# Mutating a nanobody against endoribonuclease YoeB

The target is endoribonuclease YoeB: MKTVFSEEGWEDYTSWAESDRKVVKRINRLVKEIKSEPFTGIGKPEPLKGPLSGWWSRRIDDEHRLVYRVRDDVLGIIQAHGHYGG

The starting nanobody is: EVQLVESGGGLVQPGGSLRLSCAASGFTFSSYFMSWVRQAPGKGLEWIGRISYRGRTRYNPSLESLVTISRDNSKNTLYLQMNSLRAEDTATYYCARIVFTLSDSRILTIMDVWGQGTTVTVSS

All structures and binding effects described here are computed, and none has been measured.

## Step 1: R58Y/T101F

With R58Y/T101F, the binder may well bind far less avidly in the prediction than its parent, the best design so far. In the parent, binder R58 rests against target E7, while T101 grazes target W55, R69 and R71. The variant has no reliable modelled pose, so neither aromatic replacement can be singled out. Both are dropped.

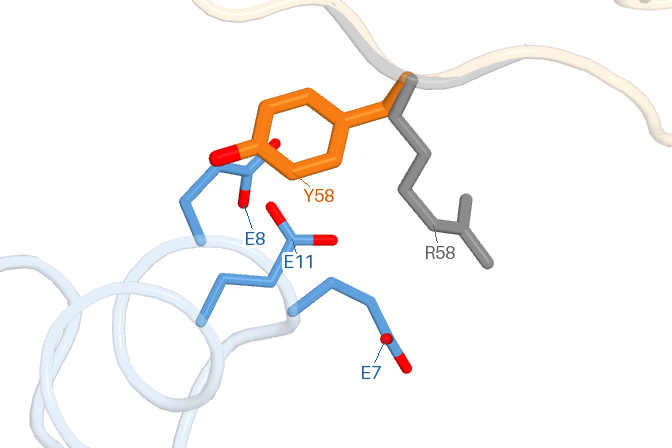
R58Y, laid onto the parent's pose, with the old side chain in gray, the new in orange, and target E7, E8 and E11 in blue. Throughout, dashed lines are the polar contacts of just the one model drawn; some don't hold up in repeat predictions, and the text doesn't count them.

## Step 2: R56K/S105V

What R56K/S105V produces is weaker predicted binding, and the parent stays. Binder R56 forms salt bridges with target E11 and D12 and a hydrogen bond to the E8 backbone, whereas S105 only brushes target K2, V4 and V74. Lysine keeps the charge but may not reproduce arginine's spread of bonds, although the variant's pose is too uncertain to show this.

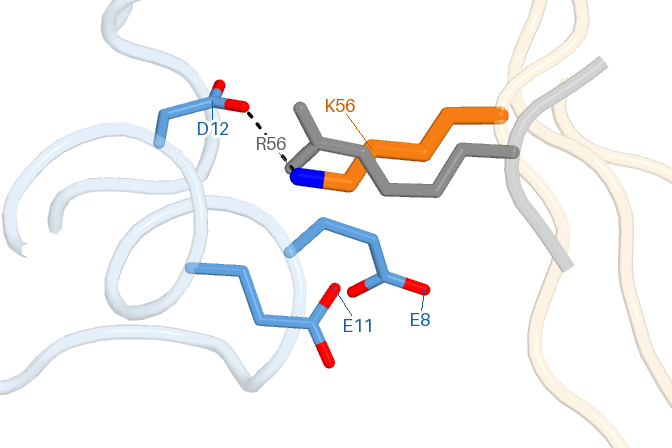
R56K beside target E8, E11 and D12.

## Step 3: R54K

Computationally, the binder carrying R54K binds comparably to the parent, which is retained. In CDR2, arginine skims target G82, H83 and G85, and lysine skims the first two. Exchanging one loosely engaged positive side chain for another appears to matter little.

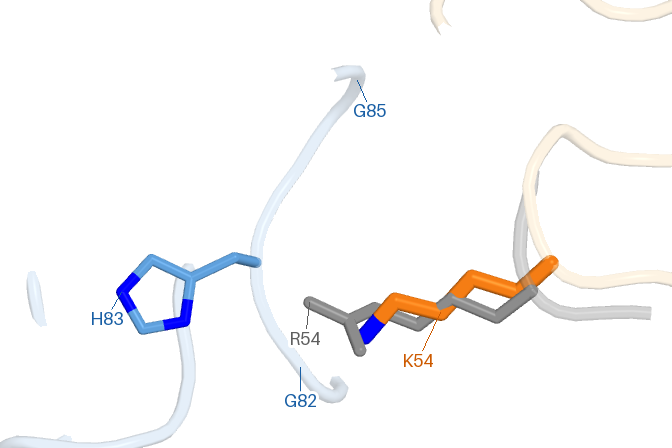
R54K near target G82, H83 and G85.

## Step 4: R54G/S105D

R54G/S105D pushes predicted binding downward and is discarded. Both original residues touch the target only lightly, and the variant cannot be placed reliably, so contacts do not explain the loss. Glycine may make CDR2 more flexible, but its effect is not separable from that of the aspartate.

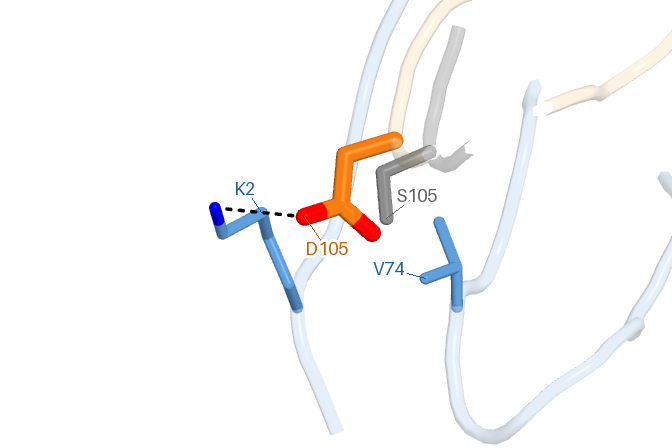
S105D near target K2 and V74.

## Step 5: Y32T/R50L

With Y32T/R50L, the binder is expected to bind less avidly, so the parent stands. Binder Y32 lies against target P51, and R50 forms a salt bridge with target E8. No dependable pose emerges for the variant. Threonine offers less packing surface and leucine has no charge to pair, so either could be responsible.

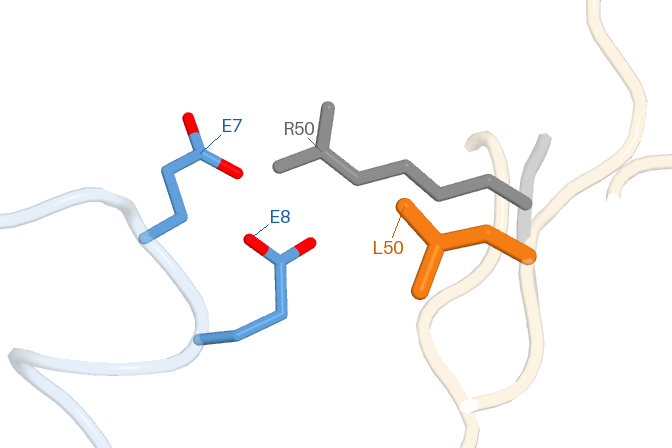
R50L beside target E7 and E8.

## Step 6: F33N/I110V

F33N/I110V leaves predicted binding essentially unaltered and is not kept. Binder F33 packs against target E8, which asparagine hardly reaches, and position 110 makes no lasting contact in either form. Elsewhere, binder R50 gains a salt bridge to target E7 and Y53 a hydrogen bond to target D12, while CDR3 loses some packing. These shifts may offset one another.

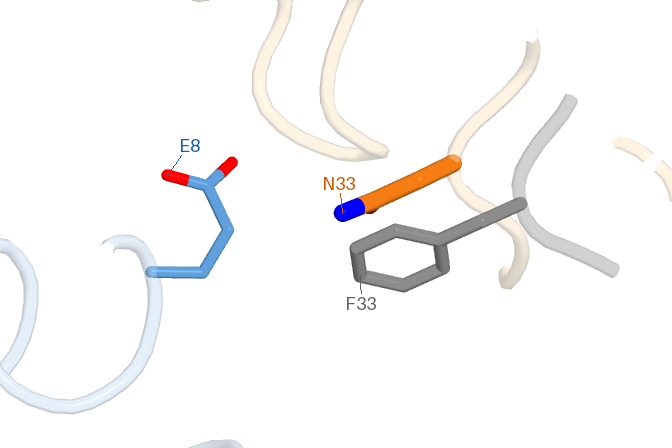
F33N beside target E8.

## Step 7: S105E

Computationally, the S105E binder performs much like the parent, which stays. Glutamate turns serine's glancing contacts into packing against target K2 and V74 and a salt bridge with K2. An ion pair may gain no more than it costs to strip water from the two charges.

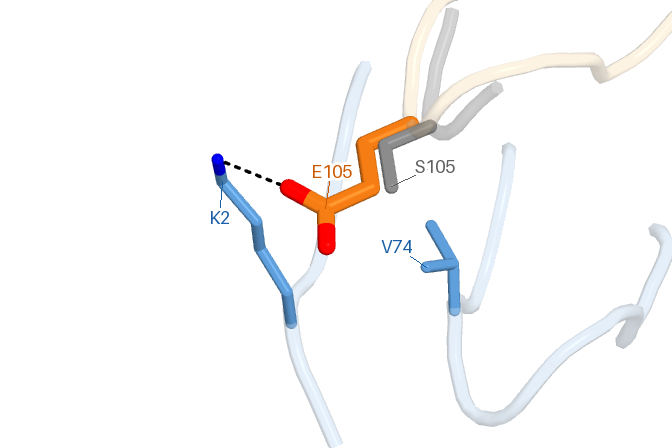
S105E with target K2 and V74.

## Step 8: R54Y/I107L

R54Y/I107L moves predicted binding in neither direction and is not adopted. Binder Y54 engages more than arginine does, lying against target D12, Q79 and H81 and hydrogen bonding to D12 and the I78 backbone. Binder L107 keeps isoleucine's contacts with target F5, S6, W55 and I78 but loses V4 and G76. CDR3 also loses backbone hydrogen bonds to target W55 and R71, so one loop's gains plausibly cancel the other's losses.

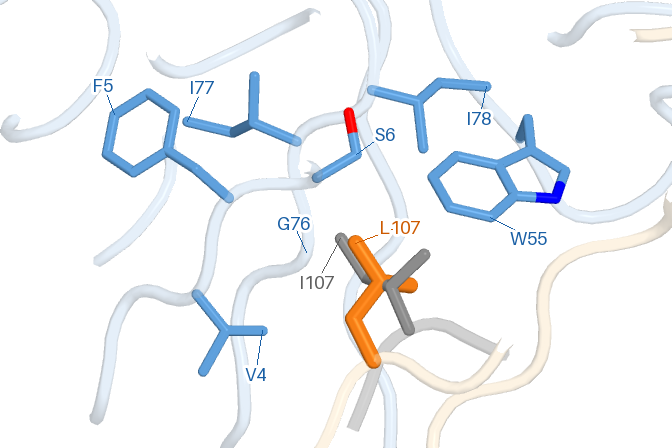
I107L among target V4, F5, S6, W55, G76 and I78.

## Step 9: F100L/S105G

With F100L/S105G, the binder is predicted to bind more avidly, and it becomes the parent. Like phenylalanine, L100 packs against target W55 and I78 and hydrogen bonds to W55 through its backbone. G105 only brushes target V4 and V74.

The new contacts arise in CDR2, where binder R54 forms a salt bridge with target D12, rests on Q79 and bonds to the H81 backbone. The smaller CDR3 side chains may let the binder settle differently, though neither mutation can be credited alone.

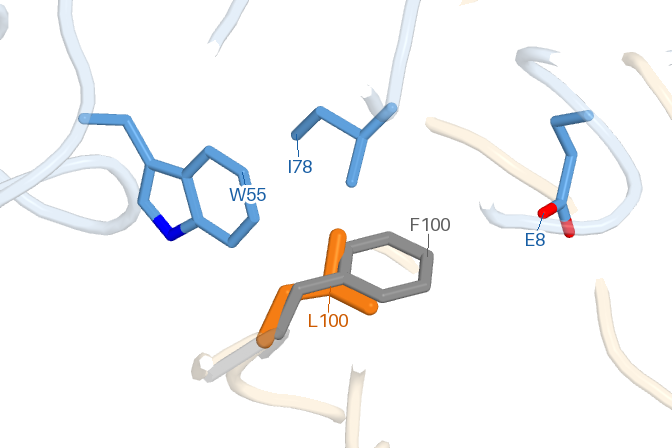
F100L with target E8, W55 and I78.

## Step 10: G105Q

What G105Q produces is largely unaltered binding in the prediction, so glycine stays. Glutamine adds a hydrogen bond to target K2 and firmer contact with V74. As with glutamate earlier, reaching these residues brings no evident benefit.

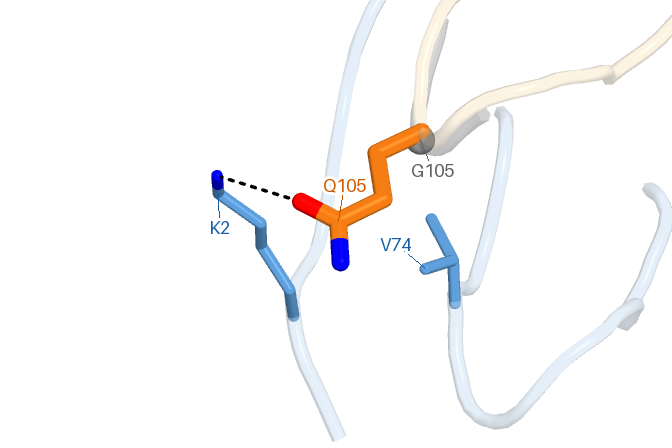
G105Q with target K2 and V74.

## Step 11: T101Y/I107W

Computationally, the T101Y/I107W binder compares very unfavorably with the parent and is dropped. Binder T101 makes only marginal contact, but I107 nestles among target V4, F5, S6, W55, G76 and I78. Tryptophan may be too bulky there. However, the variant has no trustworthy pose, and it shares an aromatic residue at 101 with the poor variant of step 1.

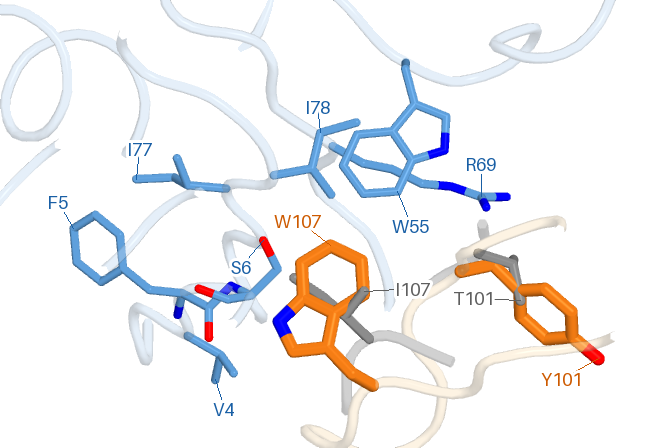
I107W and T101Y near target V4, F5, S6, W55, R69 and I78.

## Step 12: R54H

R54H pushes predicted binding upward and is carried forward. Histidine gives up arginine's bonds to target D12 and H81, stays against Q79, and hydrogen bonds to the backbone of H83 and G85. Binder R56 also gains a bond to the target E8 backbone. The compact polar ring seems to suit the target's C-terminal loop well enough to outweigh a lost salt bridge.

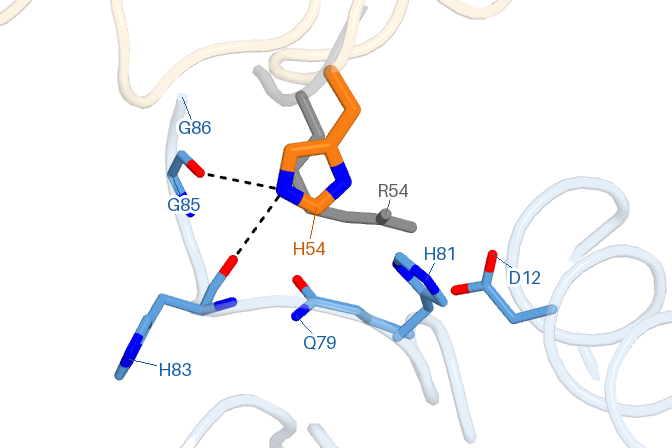
R54H with target D12, Q79, H81, H83 and G85.

## Step 13: H54R/T101D

With H54R/T101D, the modelled binder may well bind less avidly, and the parent is kept. Unlike threonine, D101 forms salt bridges with target R69 and R71. R54 returns to target D12 and H81, but histidine's bonds disappear, as does a backbone hydrogen bond between binder S30 and target G86. The new ion pairs apparently fail to compensate for reversing step 12.

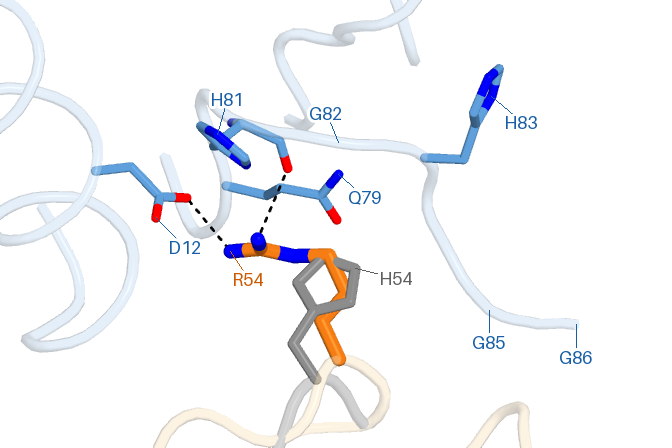
H54R with target D12, Q79, H81, H83, G85 and G86.

## Step 14: Y53F/H54R

Y53F/H54R produces much weaker predicted binding and is discarded. In the parent, binder Y53 hydrogen bonds to target Q79 and lies against L52, Y84 and G85. Phenylalanine cannot make that bond and instead packs against target L52, I78, Q79 and Y84. R54 now scarcely reaches target Q79 and H83, and binder S30 lets go of target G86. Either mutation could contribute.

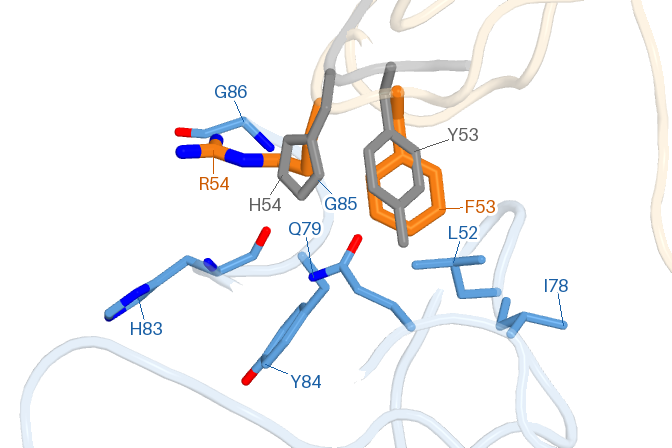
Y53F and H54R near target L52, I78, Q79, H83, Y84 and G85.

## Step 15: Y53F

Computationally, the binder carrying Y53F alone binds far less favorably than the parent, so tyrosine stays. The ring still packs, but its bond to target Q79 is gone. Binder H54 trades target H83 and G85 for D12, and S30 again loses target G86. The tyrosine hydroxyl thus appears to organize neighboring bonds to the target's C-terminus.

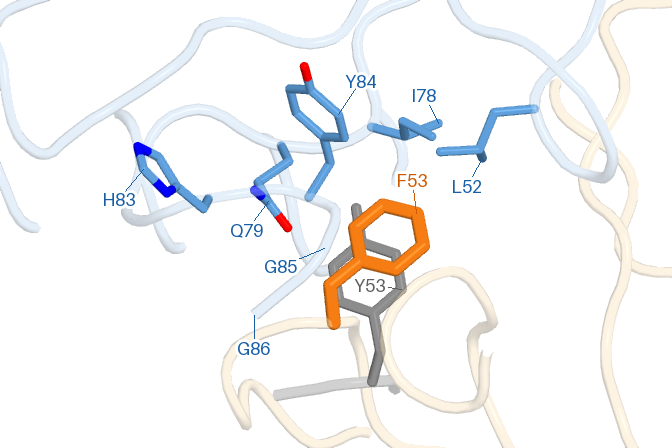
Y53F with target L52, I78, Q79, Y84 and G85.

## Step 16: S31E/F33Y

S31E/F33Y pushes predicted binding upward, and the variant becomes the parent. Both CDR1 positions keep their partners, with E31 against target P51 and Y33 against target E8, while binder Y53 loses its packing on target L52. These contacts do not explain the gain or reveal which mutation supplies it.

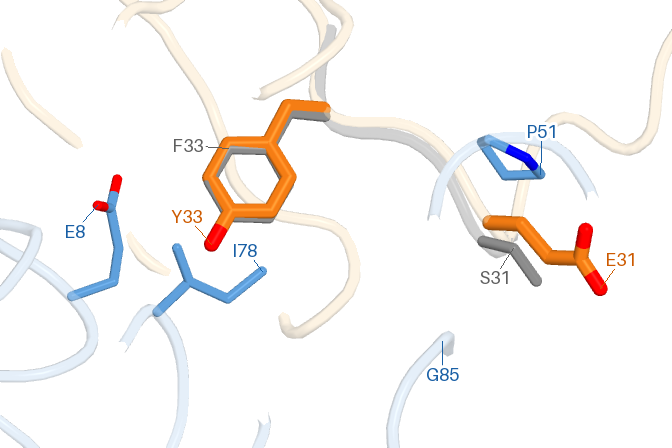
S31E and F33Y with target E8, P51, I78 and G85.

## Step 17: H54Q/L102Y

With H54Q/L102Y, the binder is expected to bind far less avidly, and the pair is dropped. Binder L102 fits against target R69, R71, V74 and G76, with its backbone bonded to R71. Tyrosine may crowd this site, and glutamine may miss histidine's bonds to target H83 and G85. Without a reliable pose, both remain conjectures.

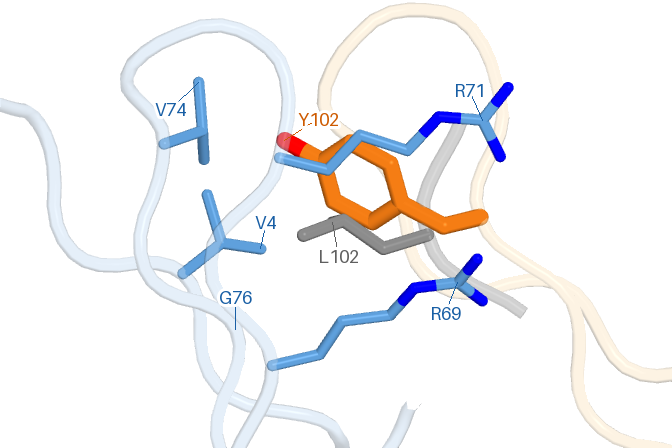
L102Y among target V4, R69, R71, V74 and G76.

## Step 18: L100Y

What L100Y produces is much weaker predicted binding, so leucine is retained. Binder L100 rests on target I78 and bonds through its backbone to target W55, whereas the variant cannot be placed with confidence. Because phenylalanine is accommodated here in earlier designs, the likelier difficulty is tyrosine's hydroxyl, which adds length and polarity at a hydrophobic site.

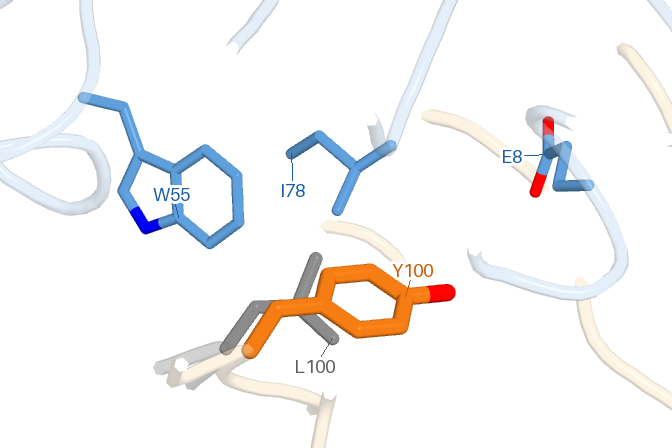
L100Y near target E8, W55 and I78.

## The design with S31E/F33Y/R54H/F100L/S105G

The best design overall combines the mutations of steps 9, 12 and 16: EVQLVESGGGLVQPGGSLRLSCAASGFTFSEYYMSWVRQAPGKGLEWIGRISYHGRTRYNPSLESLVTISRDNSKNTLYLQMNSLRAEDTATYYCARIVLTLSDGRILTIMDVWGQGTTVTVSS

Its predicted binding is far better than that of the starting nanobody, and its interface is modelled with moderate confidence.

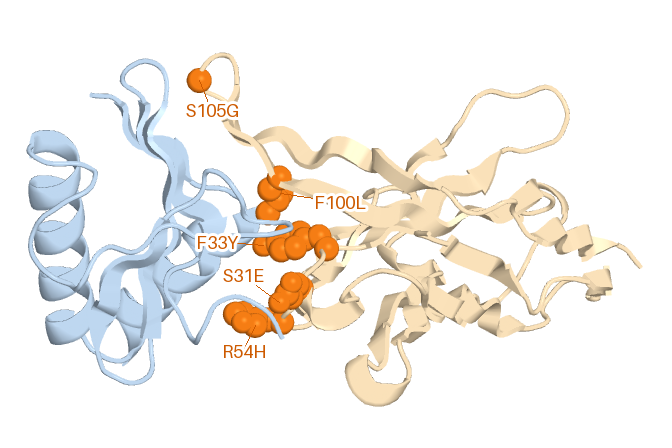
The whole final complex, with the target in pale blue, the binder in pale orange and the mutated side chains as orange spheres.

## What YoeB wants from a binder

In CDR3, the predictions favor medium-sized aliphatic side chains: L100 against target I78, L102 against target R69, R71, V74 and G76, and I107 on the patch around target V4, W55 and I78. Variants with tyrosine at 100 or 102, tryptophan at 107 or an aromatic residue at 101 fare much worse, although only L100Y is tested alone.

Near the target's C-terminus, the predictions favor rings that can hydrogen bond. Binder Y53 needs its hydroxyl, which bonds to target Q79, and H54, which reaches the backbone of target H83 and G85, outperforms arginine. The backbone of binder S30 holds target G86, while E31 and Y32 rest on target P51.

Along the target's acidic helix, the favored design keeps arginines, with R50 at target E8, R56 at E11 and R58 at E7, and binder Y33 also covers E8. Replacing these arginines looks risky, although each is changed only alongside another mutation. Extra polar contacts are not worth adding for their own sake: those from binder position 105 to target K2 leave predicted binding about where it was.